Interviewer: The target is a DUF4325 domain-containing protein from Ignavibacteriales, with this sequence: MKLYIKDIVQDTYTNAAGFALLTVLKSHLTDGQSIILSFKDSAPTSSSFLNSSIGELLDDYGFNTFKKMIKFVDLSSTQSQVLKNYFQACDCKS

The starting design is a 92-residue minibinder: SEDDDEEDDDALPEERRNRRYKMLFEVVSEVRGMYKKYGKKNVPAKDRLMVFLIVARLKKIYRRLKRKLKKNASKLSKLQKKLIKEIKKLLN

Where do they meet?

Designer: Two binder helices lie across a mostly helical site. Met23, Leu24 and Val27 on the first, and Ile54, Arg57 and Leu58 on the second, surround the target's Phe19. Beside it are the small target residues Ala16, Ala17 and Ala20. The binder's Arg16 and Arg20 reach an acidic patch formed by the target's Glu56, Asp59 and Asp60. All structures and binding outcomes here are computed, not measured.

Interviewer: Tell me what serine in place of Leu12, with asparagine in place of Glu26, does to affinity.

Designer: It lowers predicted affinity sharply. Leu12 rests against the target's Asp59, while serine finds no steady partner. Asn26 still touches the target's Asn15 but lacks the glutamate's hydrogen bond. The binder's Glu30 gains bonds to Asn15, evidently too little to compensate. Either replacement could be responsible.

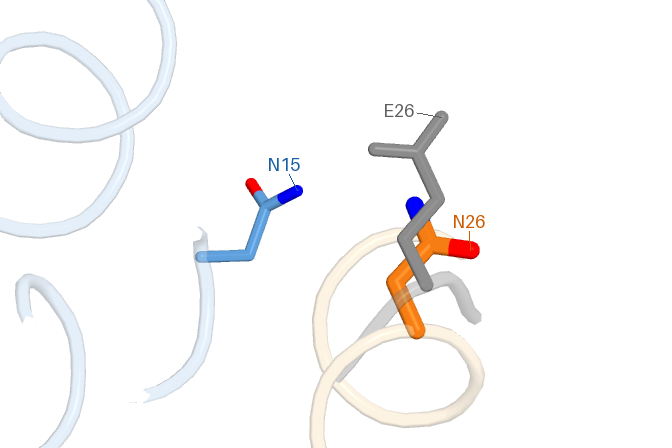
Asparagine in place of Glu26 near the target's Asn15, with the old side chain gray, the new one orange and target residues blue. The close-ups each come from a single predicted structure, whose polar contacts are dashed; some don't hold up in repeat predictions, and the text doesn't count them.

Interviewer: Does glutamine in place of Glu15 weaken binding?

Designer: No, predicted binding looks unaffected. Neither side chain makes steady contact with the target, so this charge seems dispensable. The starting sequence remains our working design.

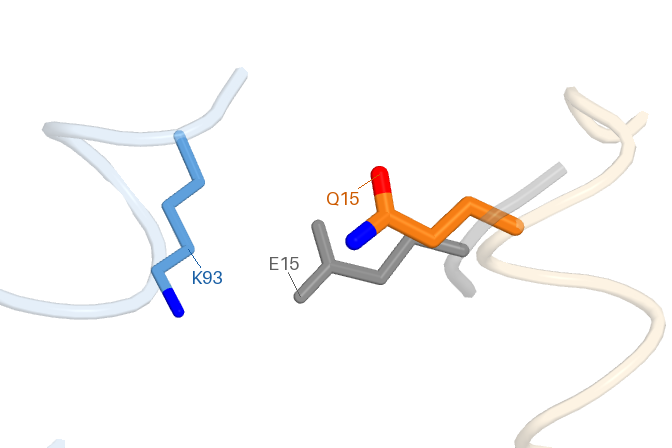
Glutamine in place of Glu15, with the target's Lys93.

Interviewer: How would you characterise the impact of glutamine in place of Arg20, plus proline in place of Leu53, on the bound state?

Designer: The modelled bound state is severely destabilised, with no reliable placement for the binder. Arg20 forms salt bridges to all three residues of the acidic patch, which neutral glutamine cannot do. Leu53 lies against the target's Ala20, Thr23 and Val24, and proline tends to disrupt a helix. Both are plausible causes.

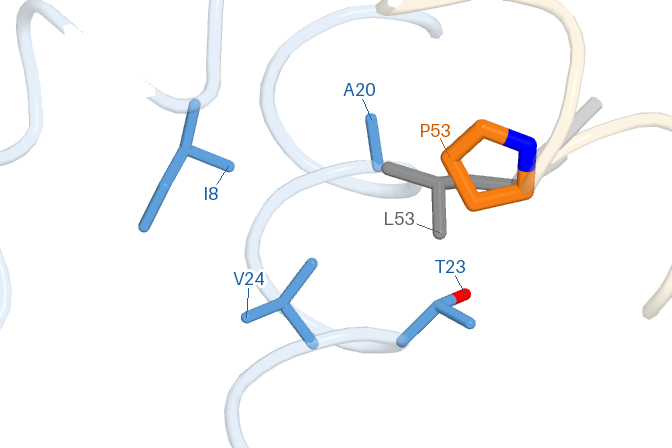
Proline in place of Leu53, with the target's Ile8, Ala20, Thr23 and Val24.

Interviewer: Evaluate arginine in place of Ile54 against the working design.

Designer: It probably underperforms by a wide margin, and no convincing complex emerges. Ile54 nestles against the target's Ala16, Phe19 and Ala20. That tight, nonpolar spot presumably has neither room for arginine nor a partner for its charge.

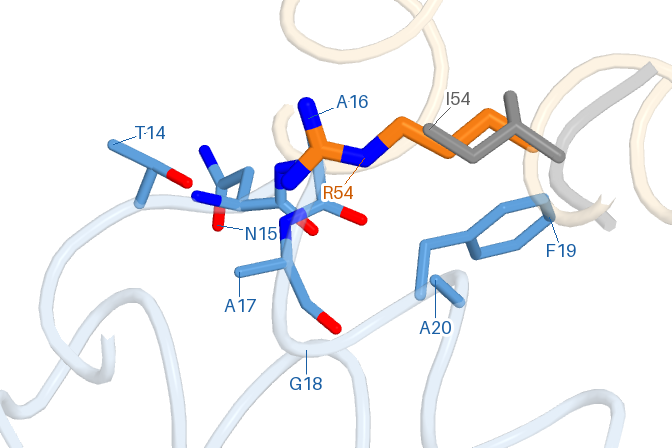
Arginine in place of Ile54, overlaid on the earlier pose, with target residues Thr14 through Ala20.

Interviewer: Tell me what glutamine in place of Met23, with phenylalanine in place of Leu53, does to affinity.

Designer: Predicted affinity falls steeply, and the binder's position becomes uncertain. Met23 spans the target's Asn15, Phe19, Ser52 and Glu56, and polar glutamine may suit the aromatic ring less well. Phenylalanine may also be too bulky where leucine meets the target's Ala20 and Val24. This mutant cannot separate the two effects.

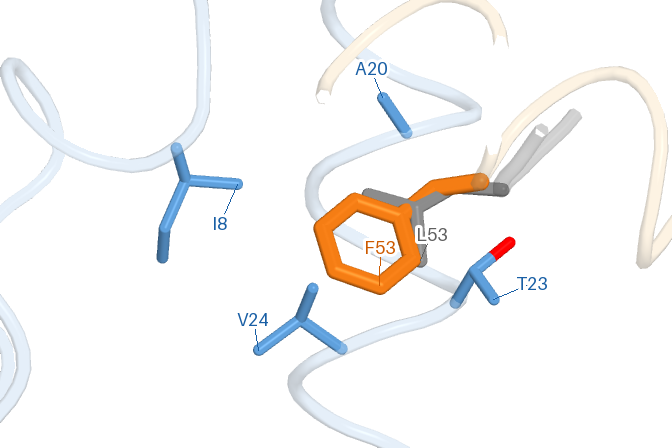
Phenylalanine in place of Leu53, with the target's Ile8, Ala20, Thr23 and Val24.

Interviewer: Does glycine in place of Arg57 weaken binding?

Designer: No, it is predicted to strengthen it greatly. Arg57 contacts the target's Phe19 and Leu22, but also brings its positive charge close to the target's Lys26. Glycine only grazes Phe19 and Thr23. The binder's Ile61 now reaches Phe19, and its Met50 trades the target's Ala20 for Val9 and Gln10. Glycine usually costs helix stability, but shedding bulk and repulsion may let this helix settle better. This mutant becomes the working design.

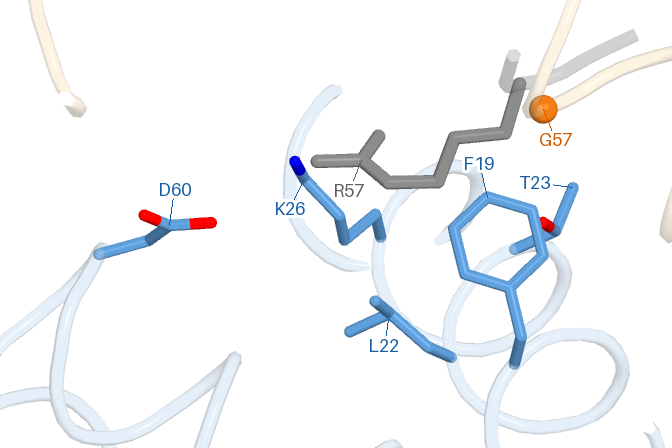
Glycine in place of Arg57, with the target's Phe19, Leu22, Thr23, Lys26 and Asp60.

Interviewer: How does leucine in place of Arg16 affect the bound state?

Designer: It strongly destabilises the modelled complex, leaving no trustworthy pose. Arg16 forms a salt bridge with the target's Asp59, which leucine cannot replace. As this is the only replacement, it suggests that the charge pair is an important anchor.

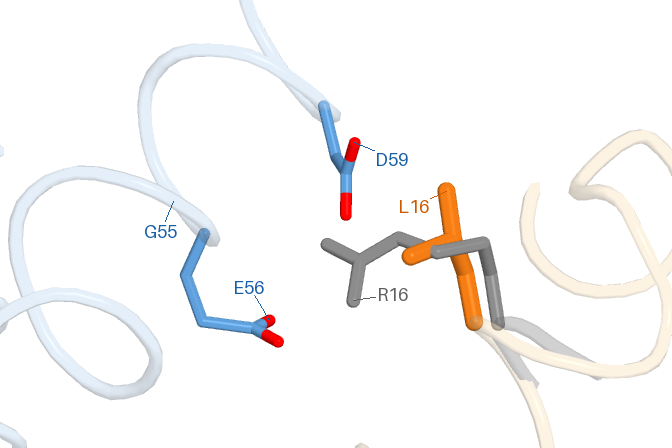
Leucine in place of Arg16, overlaid on the earlier pose, with the target's Gly55, Glu56 and Asp59.

Interviewer: Evaluate aspartate in place of Glu30, together with phenylalanine in place of Ile54.

Designer: That mutant probably falls far short of the working design, and its docking is unresolved. Glu30 leans on the target's Ala16, which the shorter aspartate may not reach. Phenylalanine puts a large ring where isoleucine fits against the target's Ala16, Phe19 and Ala20. Crowding would agree with the arginine result there, though the aspartate may contribute.

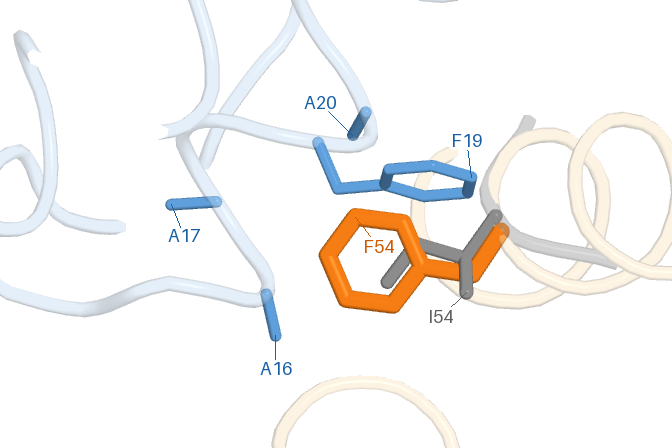
Phenylalanine in place of Ile54, overlaid on the earlier pose, with the target's Ala16, Ala17, Phe19 and Ala20.

Interviewer: Tell me what glutamate in place of Gly57 does to affinity.

Designer: It lowers predicted affinity greatly. Glutamate presses against the target's Phe19 and Thr23, while the binder's Ile61 loses Phe19 and its Met50 swaps the target's Val9 for Ala20 again. A negative charge might seem attractive near the target's Lys26, but no salt bridge appears. Since both arginine and glutamate trail glycine, I infer that space matters more here than charge.

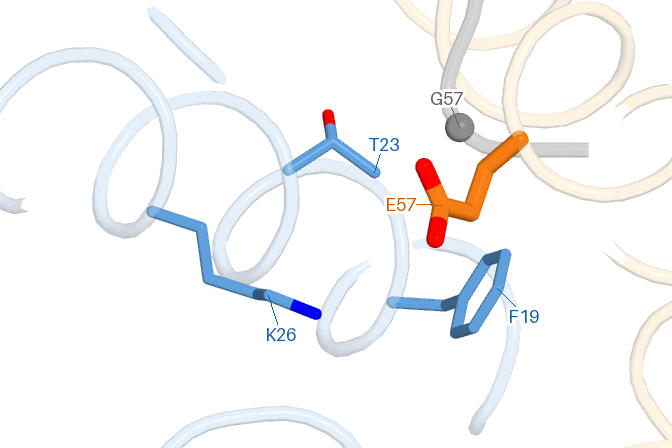
Glutamate in place of Gly57, with the target's Phe19, Thr23 and Lys26.

Interviewer: Does alanine in place of Glu7, with valine in place of Ile54, weaken binding?

Designer: No, it strengthens predicted binding. Glu7 has no steady contact, whereas alanine brushes the target's Asp59 and Asp60, so the replacement may remove an unfavourable charge near that patch. The smaller Val54 keeps all three of isoleucine's partners. The binder's Glu30 gains hydrogen bonds to the target's Asn15, while contacts with the target's Gln10 disappear. Neither replacement can take sole credit, and both enter the working design.

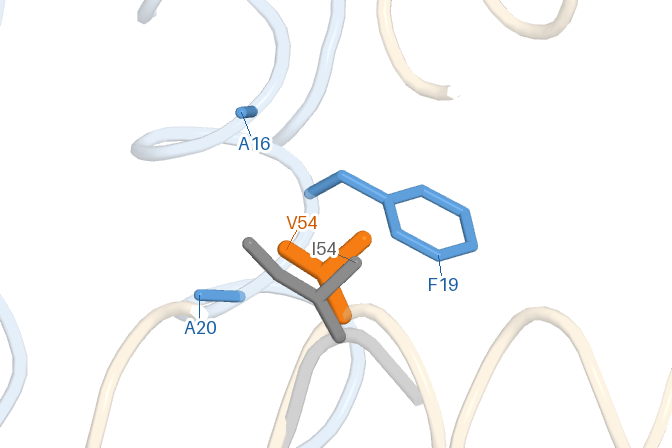
Valine in place of Ile54, with the target's Ala16, Phe19 and Ala20.

Interviewer: What impact does asparagine in place of Asp8 have on the bound state?

Designer: The modelled bound state is about as stable as before. This loop position has no steady target contact with either residue. The binder's Glu30 loses its hydrogen bonds to the target's Asn15 at no apparent cost, so they may be secondary. We keep Asp8.

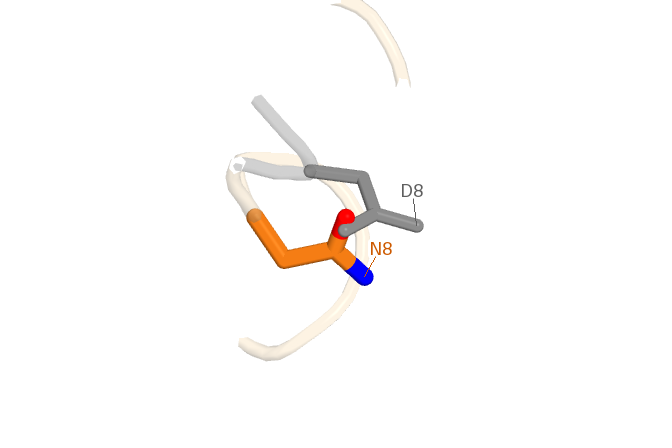
Asparagine in place of Asp8, with no target residue near enough to draw.

Interviewer: How does isoleucine in place of Met34 compare with the working design?

Designer: It probably matches it. Neither side chain engages the target consistently, and one nonpolar residue seems to serve as well as the other. A hydrogen bond from the binder's Glu30 to the target's Asn15 again drops out without consequence. Met34 stays.

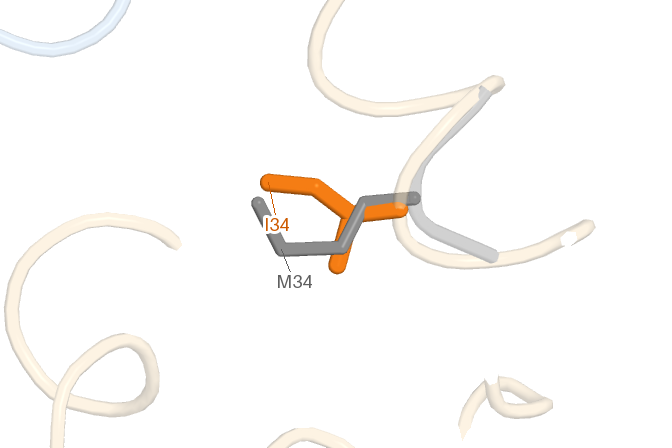
Isoleucine in place of Met34, with no target residue within the close-up.

Interviewer: Tell me what methionine in place of Arg20, with alanine in place of Leu53, does to affinity.

Designer: Predicted affinity drops a long way. Methionine gives up the salt bridges to the target's Glu56 and Asp60 and hardly touches Glu56. Alanine keeps the target's Ala20 but cannot reach Val24, and the binder's Leu49 loses the target's Ile8. Charge pairing and nonpolar packing suffer together, so I cannot divide the blame.

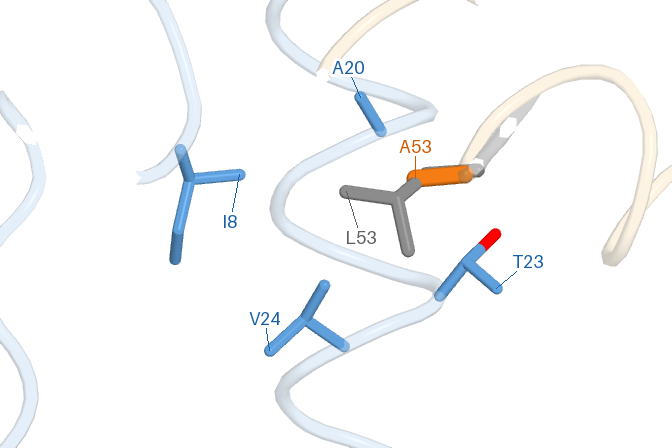
Alanine in place of Leu53, with the target's Ile8, Ala20, Thr23 and Val24.

Interviewer: Does glutamine in place of Arg19, with histidine in place of Arg20, weaken binding?

Designer: Yes, predicted binding is much weaker. Glutamine removes a positive charge near the target's Lys93, which might be expected to help. But histidine, shorter and mostly neutral, loses Arg20's salt bridges, and neither new residue holds a steady contact. The binder shifts, and its Glu30 leaves the target's Asn15. Losing Arg20 is the likelier cause, though it is never replaced alone.

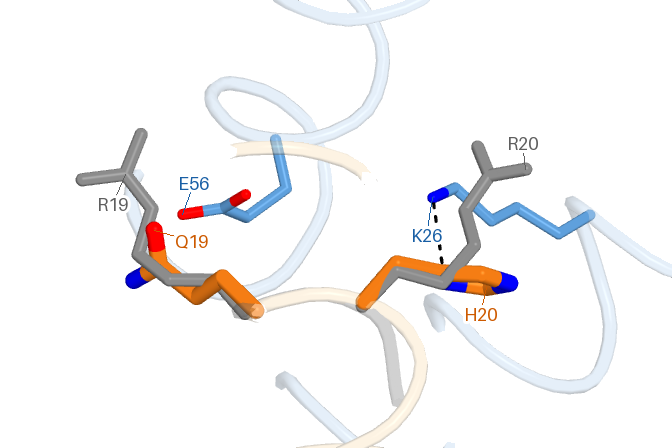
Histidine in place of Arg20 and glutamine in place of Arg19, with the old binder overlaid on the new pose beside the target's Lys26 and Glu56.

Interviewer: How would you characterise the impact of isoleucine in place of Ala56?

Designer: The stability of the modelled bound state is essentially unaltered. Alanine skims the target's Thr23, and isoleucine makes fuller contact with it. There seems to be room here, but filling it brings no clear benefit, so Ala56 stays.

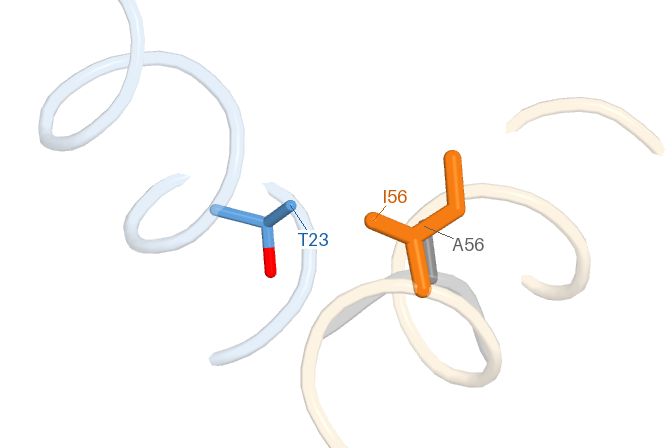
Isoleucine in place of Ala56, with the target's Thr23.

Interviewer: Evaluate arginine in place of Lys40, combined with isoleucine in place of Ala56.

Designer: It probably performs on a par with the working design. Position 40 is in a loop and has no steady target contact either way, while Ile56 again meets the target's Thr23. A salt bridge appears between the binder's Glu6 and the target's Lys26, without a discernible gain. Neither replacement is kept.

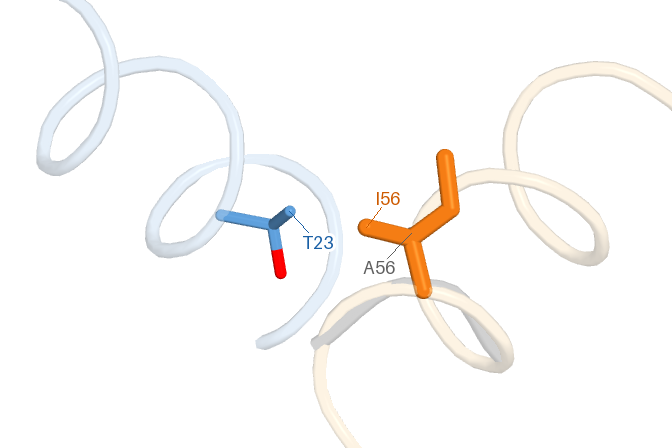
Isoleucine in place of Ala56 in the double mutant, with the target's Thr23.

Interviewer: Which design comes out best overall?

Designer: The one with alanine in place of Glu7, valine in place of Ile54 and glycine in place of Arg57. Its interface is confidently modelled, and it is predicted to bind far better than the start: SEDDDEADDDALPEERRNRRYKMLFEVVSEVRGMYKKYGKKNVPAKDRLMVFLVVAGLKKIYRRLKRKLKKNASKLSKLQKKLIKEIKKLLN

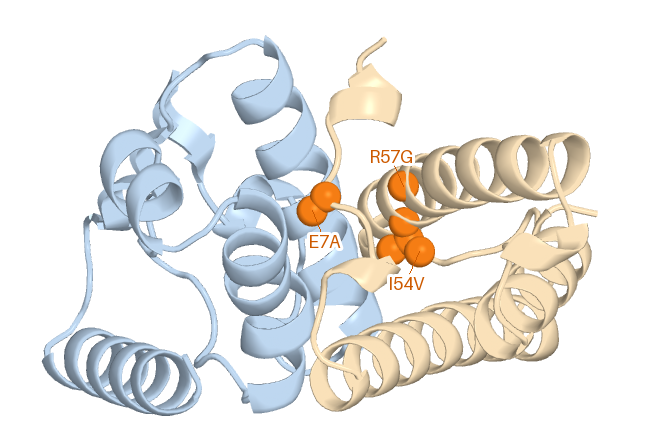
The whole final complex, with the target pale blue, the binder pale orange and side chains that differ from the start as orange spheres.

Interviewer: What does this target want from a binder?

Designer: The predictions favour a nonpolar cradle for the target's Phe19, made of the binder's Met23, Leu24, Val27, Val54, Leu58 and Ile61. Position 54 suits a compact, branched side chain, and position 57 does best with glycine among the residues tried. The binder's Leu49, Met50 and Leu53 extend the packing towards the target's Ile8, Val9 and Val24.

They also favour arginines at binder positions 16 and 20, facing the acidic patch. Leu12 beside that patch, and Glu26 and Glu30 near the target's Asn15, look worth retaining. The evidence for Arg16 is direct, while that for positions 12, 20, 23, 26, 30 and 53 comes from paired replacements.

Avoid removing those two arginines, putting bulk or charge at position 54, or placing a long, charged side chain at 57. Positions 8, 15, 34, 40 and 56 tolerate the replacements tried, with no clear predicted gain.